The starting design was a helical minibinder of 83 residues, set against a nuclear receptor domain-containing protein from Clupeocephala. It rested its second and third helices on a surface made largely of loops. All structures and binding outcomes described here came from computation, not from measurement.

Target sequence: MSGYIPSYLDRDELCVVCGDKATGYHYRCITCEGCKGFFRRTIQKNLNPTYACKYEGKCVIDKVTRNQCQECRFKKCIAVGMATDSVLFVCSYQL

Starting binder sequence: PSRVDRLIAEMKERFGKSKAFQLRELAQEARQKREKKGMSLAELRAALEHEREIMANHVKPERREEFRAVFDRFIEAVLRELQ

On the binder's second helix, Lys17 and Ser18 hydrogen-bonded to the target loop running from Ser7 to Glu13, while Phe21 and Gln22 met the target's Tyr25. On the third helix, His58 lay against the target's Val16 and Val80. Residues from both helices also reached the target's tail, around Ser86 to Cys91. Each mutant was built from the working design, the best one so far, and compared with it.

The first mutant had glutamate in place of Phe21, which lay against the target's Tyr8 and Tyr25, and isoleucine in place of Ala47, which touched the target's Leu88. Predicted affinity fell sharply, and no reliable placement of the binder emerged. Trading an aromatic ring for a charge beside the tyrosines was a plausible cause, though either swap could have contributed.

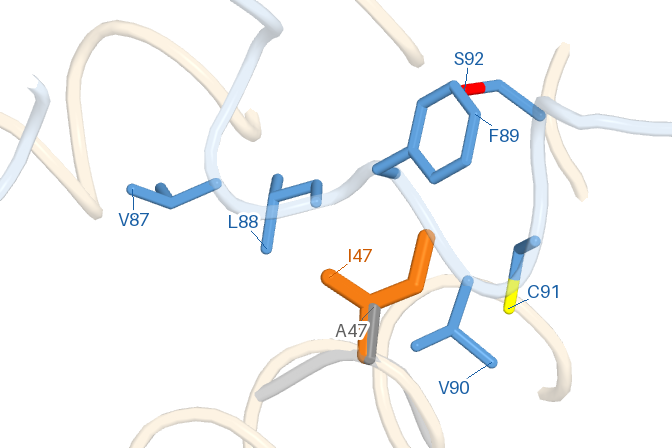
Isoleucine in place of Ala47, overlaid on the earlier pose near target residues Val87 to Ser92, with the old side chain gray, the new one orange and the target blue. In every panel, a dashed line is a polar contact in that particular model; the text counts only contacts that most of the models share.

Next came leucine in place of Ala47 and glutamine in place of Glu51, whose original side chains touched the target's Leu88 and Val87, respectively. The modelled interface improved, and this became the working design. Leu47 only grazed the target's Ser86 and Val87, and Gln51 its Arg28. Elsewhere the binder gave up some contacts with the tail, while its Glu25 met the target's Tyr25 and its Ile54 met Gly81. The benefit may have come from this redistribution, but could not be assigned to either swap.

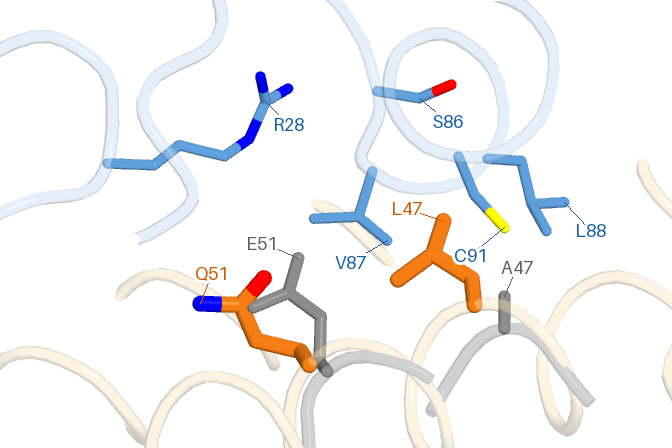
Leucine in place of Ala47 and glutamine in place of Glu51, with the target's Arg28, Ser86, Val87 and Leu88.

Isoleucine in place of Lys17 was then paired with tyrosine in place of Leu47, a residue on the fringe of the interface. The lysine had hydrogen-bonded to the backbone of the target's Ser7 and Leu9 and leaned on Tyr8 and Asp10. The calculation strongly disfavored the pair and gave no dependable pose. Isoleucine's side chain cannot donate hydrogen bonds, which made the loss of lysine the likelier culprit.

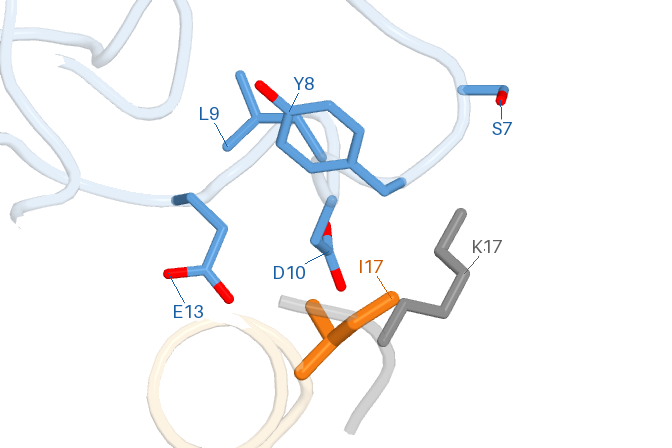
Isoleucine in place of Lys17, beside the target's Ser7 to Asp10 and Glu13.

Another mutant put leucine in place of Phe21, the partner of the target's Tyr8 and Tyr25, and lysine in place of Glu43, which by now had no lasting contact. Binding was predicted to diminish greatly, and the binder's position became uncertain. Leucine is hydrophobic but lacks a flat ring, so shape may have mattered here, although the added lysine could not be ruled out.

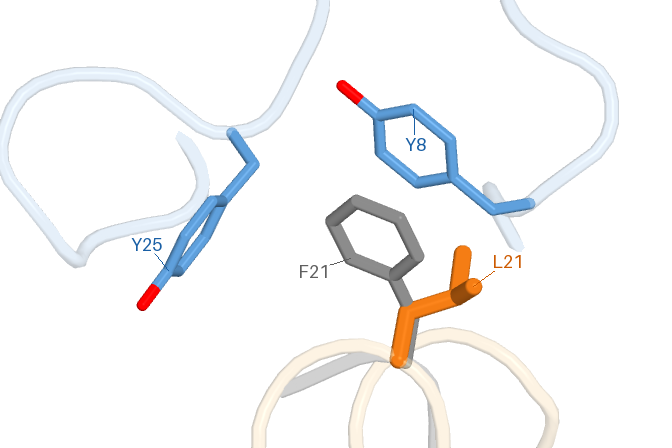
Leucine in place of Phe21, overlaid on the earlier pose with the target's Tyr8 and Tyr25.

Tyrosine in place of His50 changed a third-helix residue that had no consistent partner on the target. Predicted affinity stayed about level, and the working design was retained. The tyrosine found no regular partner either, which probably explained the indifference.

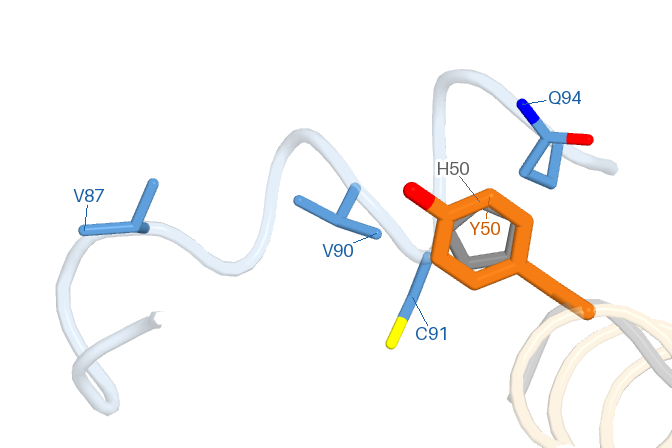
Tyrosine in place of His50, with the target's Val87, Val90, Cys91 and Gln94.

Aspartate in place of Glu25 shortened a binder side chain that rested on the target's Tyr25. The modelled interface deteriorated badly. Yet the aspartate kept that contact, added a hydrogen bond to the tyrosine and formed a salt bridge with the target's Arg28. Meanwhile the pose shifted, and the binder's Ile54 left the target's Gly81. Perhaps the short side chain could make its polar contacts only at the expense of the wider fit.

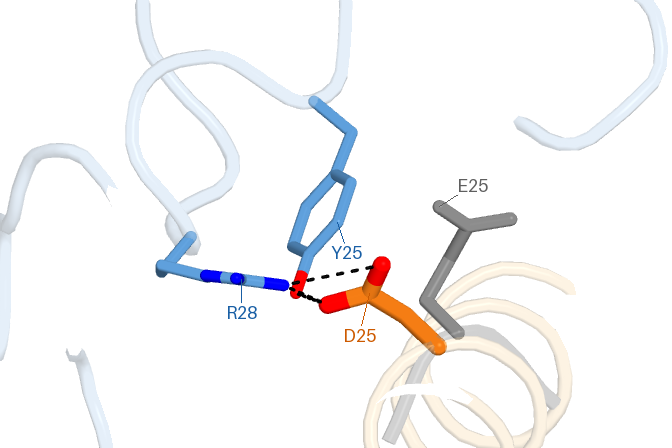
Aspartate in place of Glu25, with the target's Tyr25 and Arg28.

With glycine in place of Gln22, the binder gave up a side chain lying across the target's Tyr25 and Ile30. Predicted affinity fell. Glycine only brushed the tyrosine and no longer reached the isoleucine, suggesting that this patch needed covering. Its flexibility may also have loosened the helix.

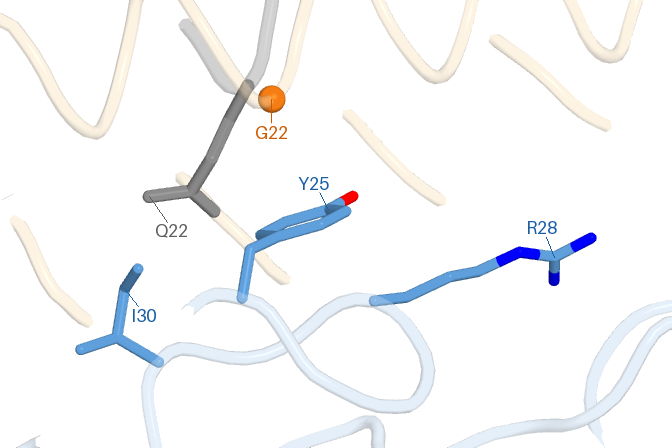
Glycine in place of Gln22, with the target's Tyr25, Arg28 and Ile30.

Glutamate in place of Phe21 was then tried alone, again replacing the ring that met the target's Tyr8 and Tyr25. This swap was heavily disfavored by the calculation. The glutamate still touched Tyr8 but lost Tyr25, and a new contact between the binder's Lys33 and the target's Phe89 did not compensate. A charged side chain was apparently a poor substitute for a ring spanning both tyrosines.

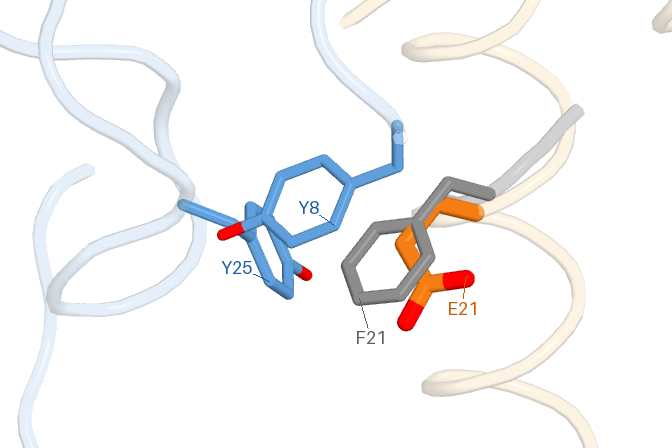
Glutamate in place of Phe21, with the target's Tyr8 and Tyr25.

The following mutant combined aspartate in place of Phe15, which grazed the target's Asp10 from the first helix, with glutamate in place of Gln22, the neighbor of the target's Tyr25 and Ile30. Predicted affinity dropped steeply. Asp15 made no lasting contact, and Glu22 kept only Tyr25. The binder's Lys33 regained its hydrogen bond to the target's Ser86, but Ser18 lost its backbone bond to Asp10. Extra negative charge near an acidic loop may have hurt, as may removing a phenylalanine that could support the binder's fold.

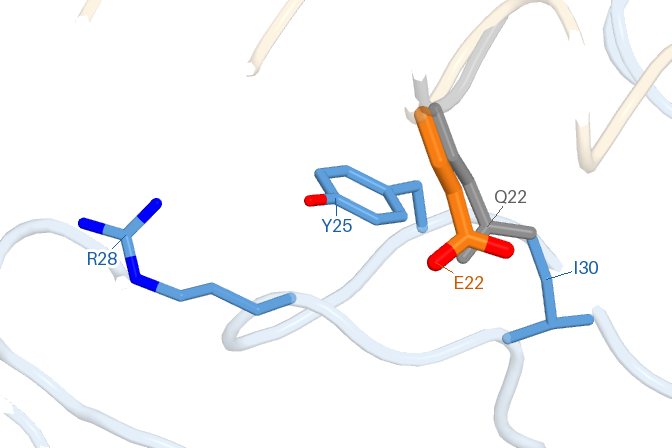
Glutamate in place of Gln22, with the target's Tyr25, Arg28 and Ile30.

Leucine in place of Ser18 altered a residue whose backbone hydrogen-bonded to the target's Tyr8 and Asp10, and whose side chain bonded to Asp10 and Glu13. The swap was predicted to diminish binding severely, and no trustworthy arrangement of the complex was found. Leucine has no hydroxyl to offer those acidic residues, and its bulk probably kept the backbones from approaching closely.

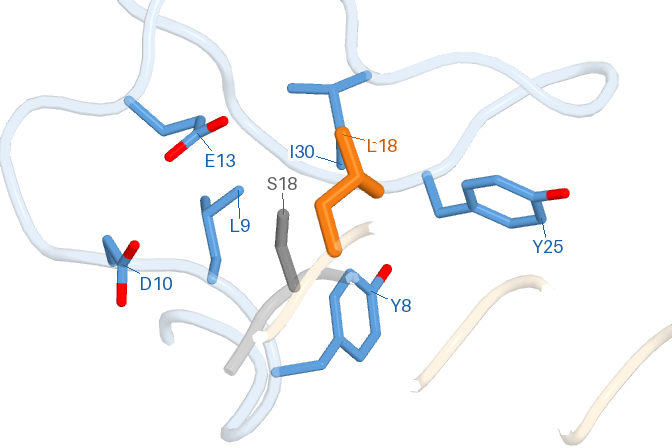
Leucine in place of Ser18, with the target's Tyr8 to Asp10, Glu13, Tyr25 and Ile30.

Tryptophan in place of Leu47 put a large ring where the binder had only skimmed the target's Ser86 and Val87. The calculation favored it, and the mutant became the working design. The pose shifted, leaving Trp47 in light contact with the target's Arg28. Tryptophan often pairs well with arginine, but so faint a contact did not explain the gain.

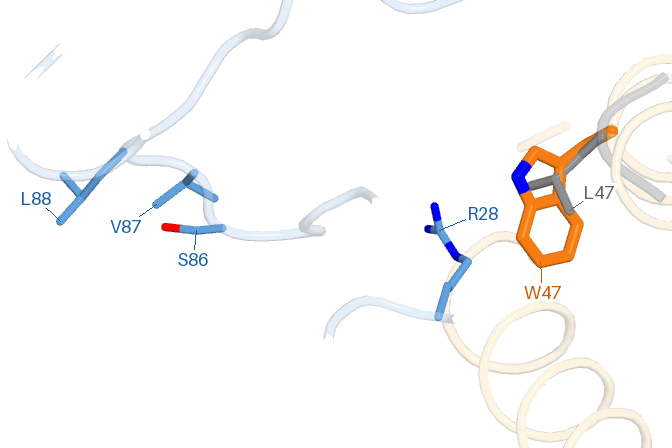
Tryptophan in place of Leu47, with the target's Arg28 and Ser86 to Leu88.

Two arginines were introduced together, one in place of Lys17, which bonded to the backbone of the target's Ser7 and Leu9, and one in place of Gln51, which brushed its Arg28. Predicted binding hardly changed, so neither was kept. Arg17 reproduced the lysine's contacts, as another long hydrogen-bond donor might. Arg51 lay against the target's Arg28 and bonded to the backbone of Arg28 and Gly81, but repulsion between the positive charges may have cancelled that benefit.

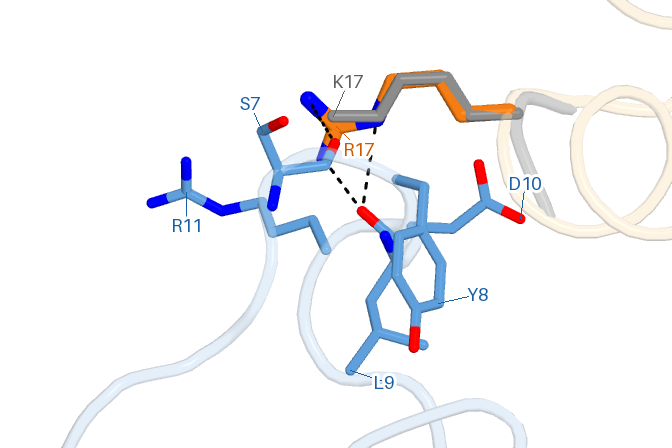
Arginine in place of Lys17, beside the target's Ser7 to Arg11.

Aspartate in place of Glu29 came with tryptophan in place of His58. The glutamate had formed a salt bridge with the target's Arg28, close to its Asp85, while the histidine touched Val16 and Val80 and bonded to the Val80 backbone. The modelled interface deteriorated markedly. Both the salt bridge and that bond survived, and Trp58 touched the target's Val16 and Cys29. However, the binder's Lys17 and Ser18 lost their bonds to the backbone of Ser7 to Leu9, despite a new salt bridge between its Lys19 and the target's Glu13. The larger ring or the shorter acid may have pulled the binder out of alignment with this loop.

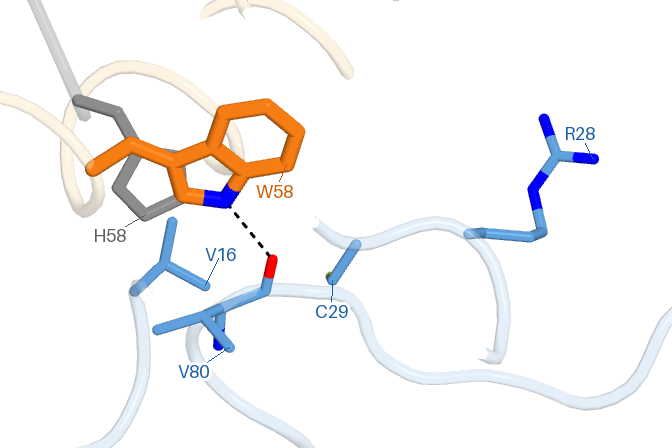
Tryptophan in place of His58, with the target's Val16, Arg28, Cys29 and Val80.

Glutamate in place of Phe21 returned, now in the design carrying Trp47, where the phenylalanine still met the target's Tyr8 and Tyr25. Predicted affinity plunged, and this time no convincing pose was obtained. The change at position 47 had evidently not made the ring dispensable.

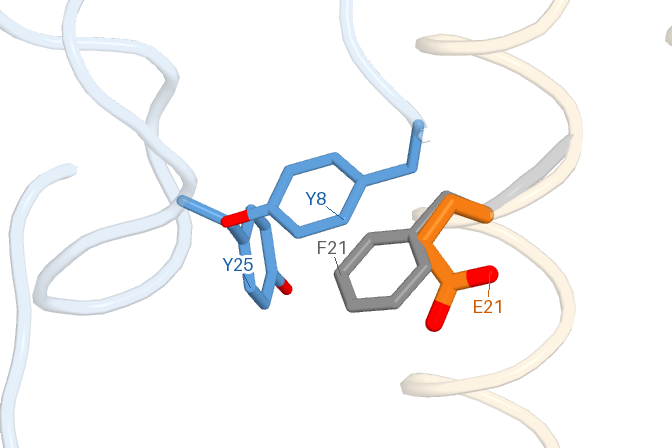
Glutamate in place of Phe21, overlaid on the earlier pose with the target's Tyr8 and Tyr25.

Tryptophan in place of Phe21 offered those same tyrosines a larger ring, and was paired with methionine in place of His50, which now grazed the target's Leu95. The combination was strongly disfavored by the calculation. Trp21 still touched both tyrosines and Met50 had no regular partner, so the contacts left the drop largely unexplained. The site may have suited phenylalanine's particular size, though the methionine's share was unknown.

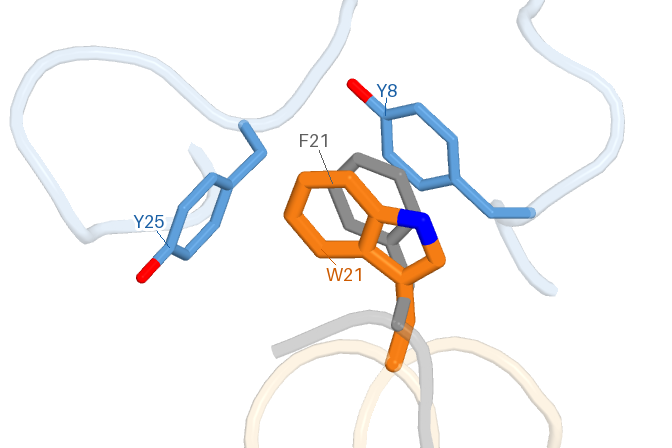
Tryptophan in place of Phe21, with the target's Tyr8 and Tyr25.

Then came isoleucine in place of Gln22 and valine in place of Glu25. Both old residues touched the target's Tyr25, and the glutamine also reached Ile30. Together the swaps were predicted to boost binding, and both entered the working design. The new side chains kept the same partners, while the binder's Lys33 no longer sat near the like-charged Arg28 of the target. Compact hydrocarbon side chains probably suited this nonpolar patch better than polar ones, though their separate effects were unknown.

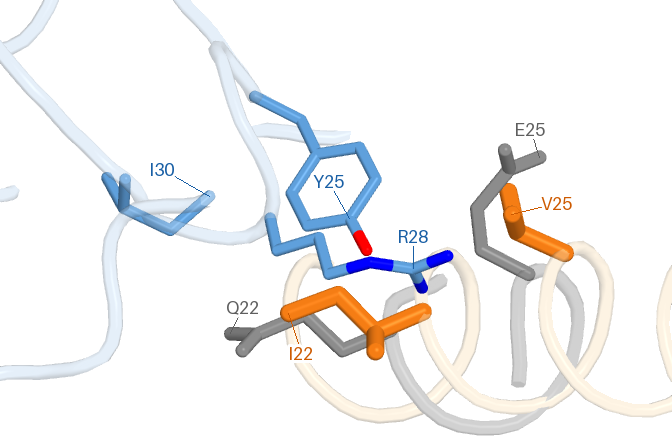
Isoleucine in place of Gln22 and valine in place of Glu25, with the target's Tyr25, Arg28 and Ile30.

Phenylalanine in place of Val25 enlarged the binder's side chain against the target's Tyr25. Predicted affinity declined. The ring touched that tyrosine but gained no other partner, so the extra bulk may simply have fitted less neatly.

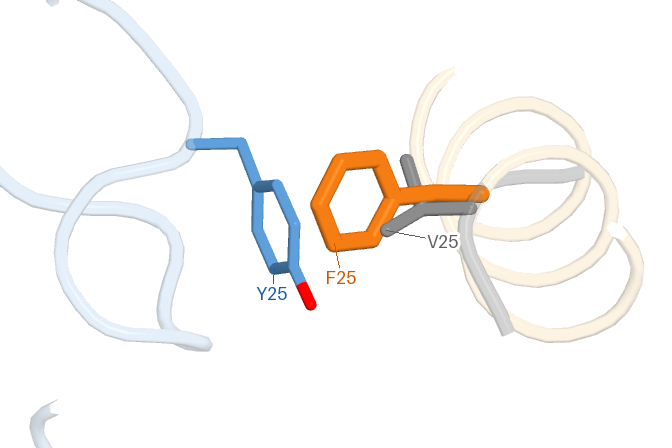
Phenylalanine in place of Val25, with the target's Tyr25.

Valine in place of Phe21, beside the target's Tyr8 and Tyr25, was combined with leucine in place of His50, which at this stage had no persistent contact. The modelled interface deteriorated greatly. Leu50 picked up the target's Val87, but Val21 touched only Tyr8 and was probably too short to span both tyrosines.

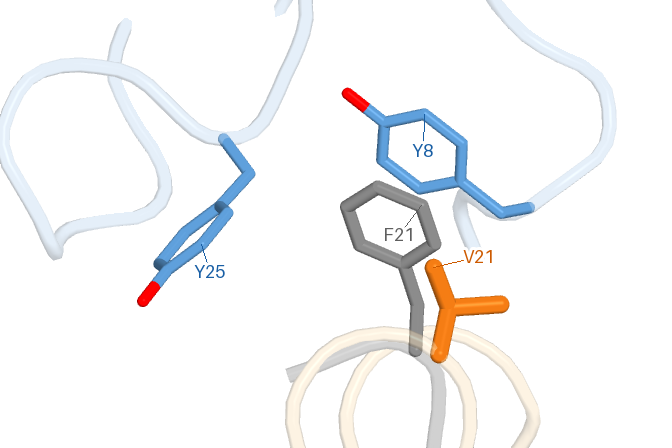
Valine in place of Phe21, with the target's Tyr8 and Tyr25.

The best design overall therefore carried Ile22, Val25, Trp47 and Gln51. It was strongly favored over the starting design by the calculation, and its interface was predicted with confidence.

Final binder sequence: PSRVDRLIAEMKERFGKSKAFILRVLAQEARQKREKKGMSLAELRAWLEHQREIMANHVKPERREEFRAVFDRFIEAVLRELQ

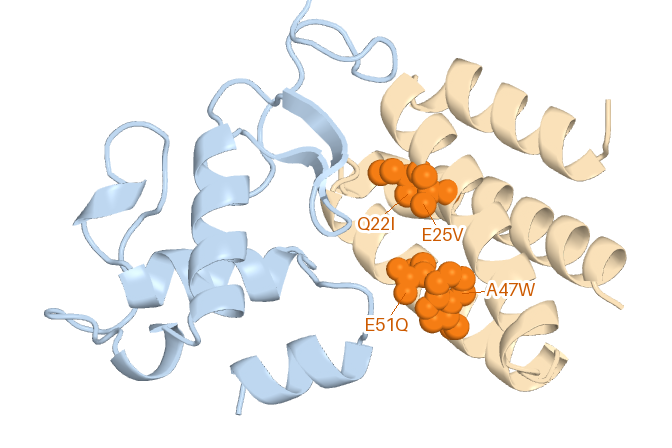
The whole final complex, with the target pale blue, the binder pale orange and the side chains that differ from the start as orange spheres.

For this target, the predictions favored an interface carried mainly by the binder's second helix. Position 17 suited a long donor, lysine or apparently arginine, reaching the backbone of the target's Ser7 and Leu9. Position 18 suited a small serine bonding to Asp10 and Glu13. Phenylalanine at 21 spanned the target's Tyr8 and Tyr25, and every mutant that replaced it was disfavored, although only glutamate was tested alone. Compact hydrophobic residues at 22 and 25 covered the target's Tyr25 and Ile30.

Around that core, the favored design kept Glu29 paired with the target's Arg28 and His58 against its Val16 and Val80. Tryptophan was preferred to leucine at 47 despite making little contact. The calculations argued against glycine at 22, aspartate or phenylalanine at 25, and leucine at 18, and more tentatively against added negative charge near the acidic loop. Extra hydrogen bonds or salt bridges brought no predicted benefit in mutants that also lost hold of the target's loop backbone or its Gly81.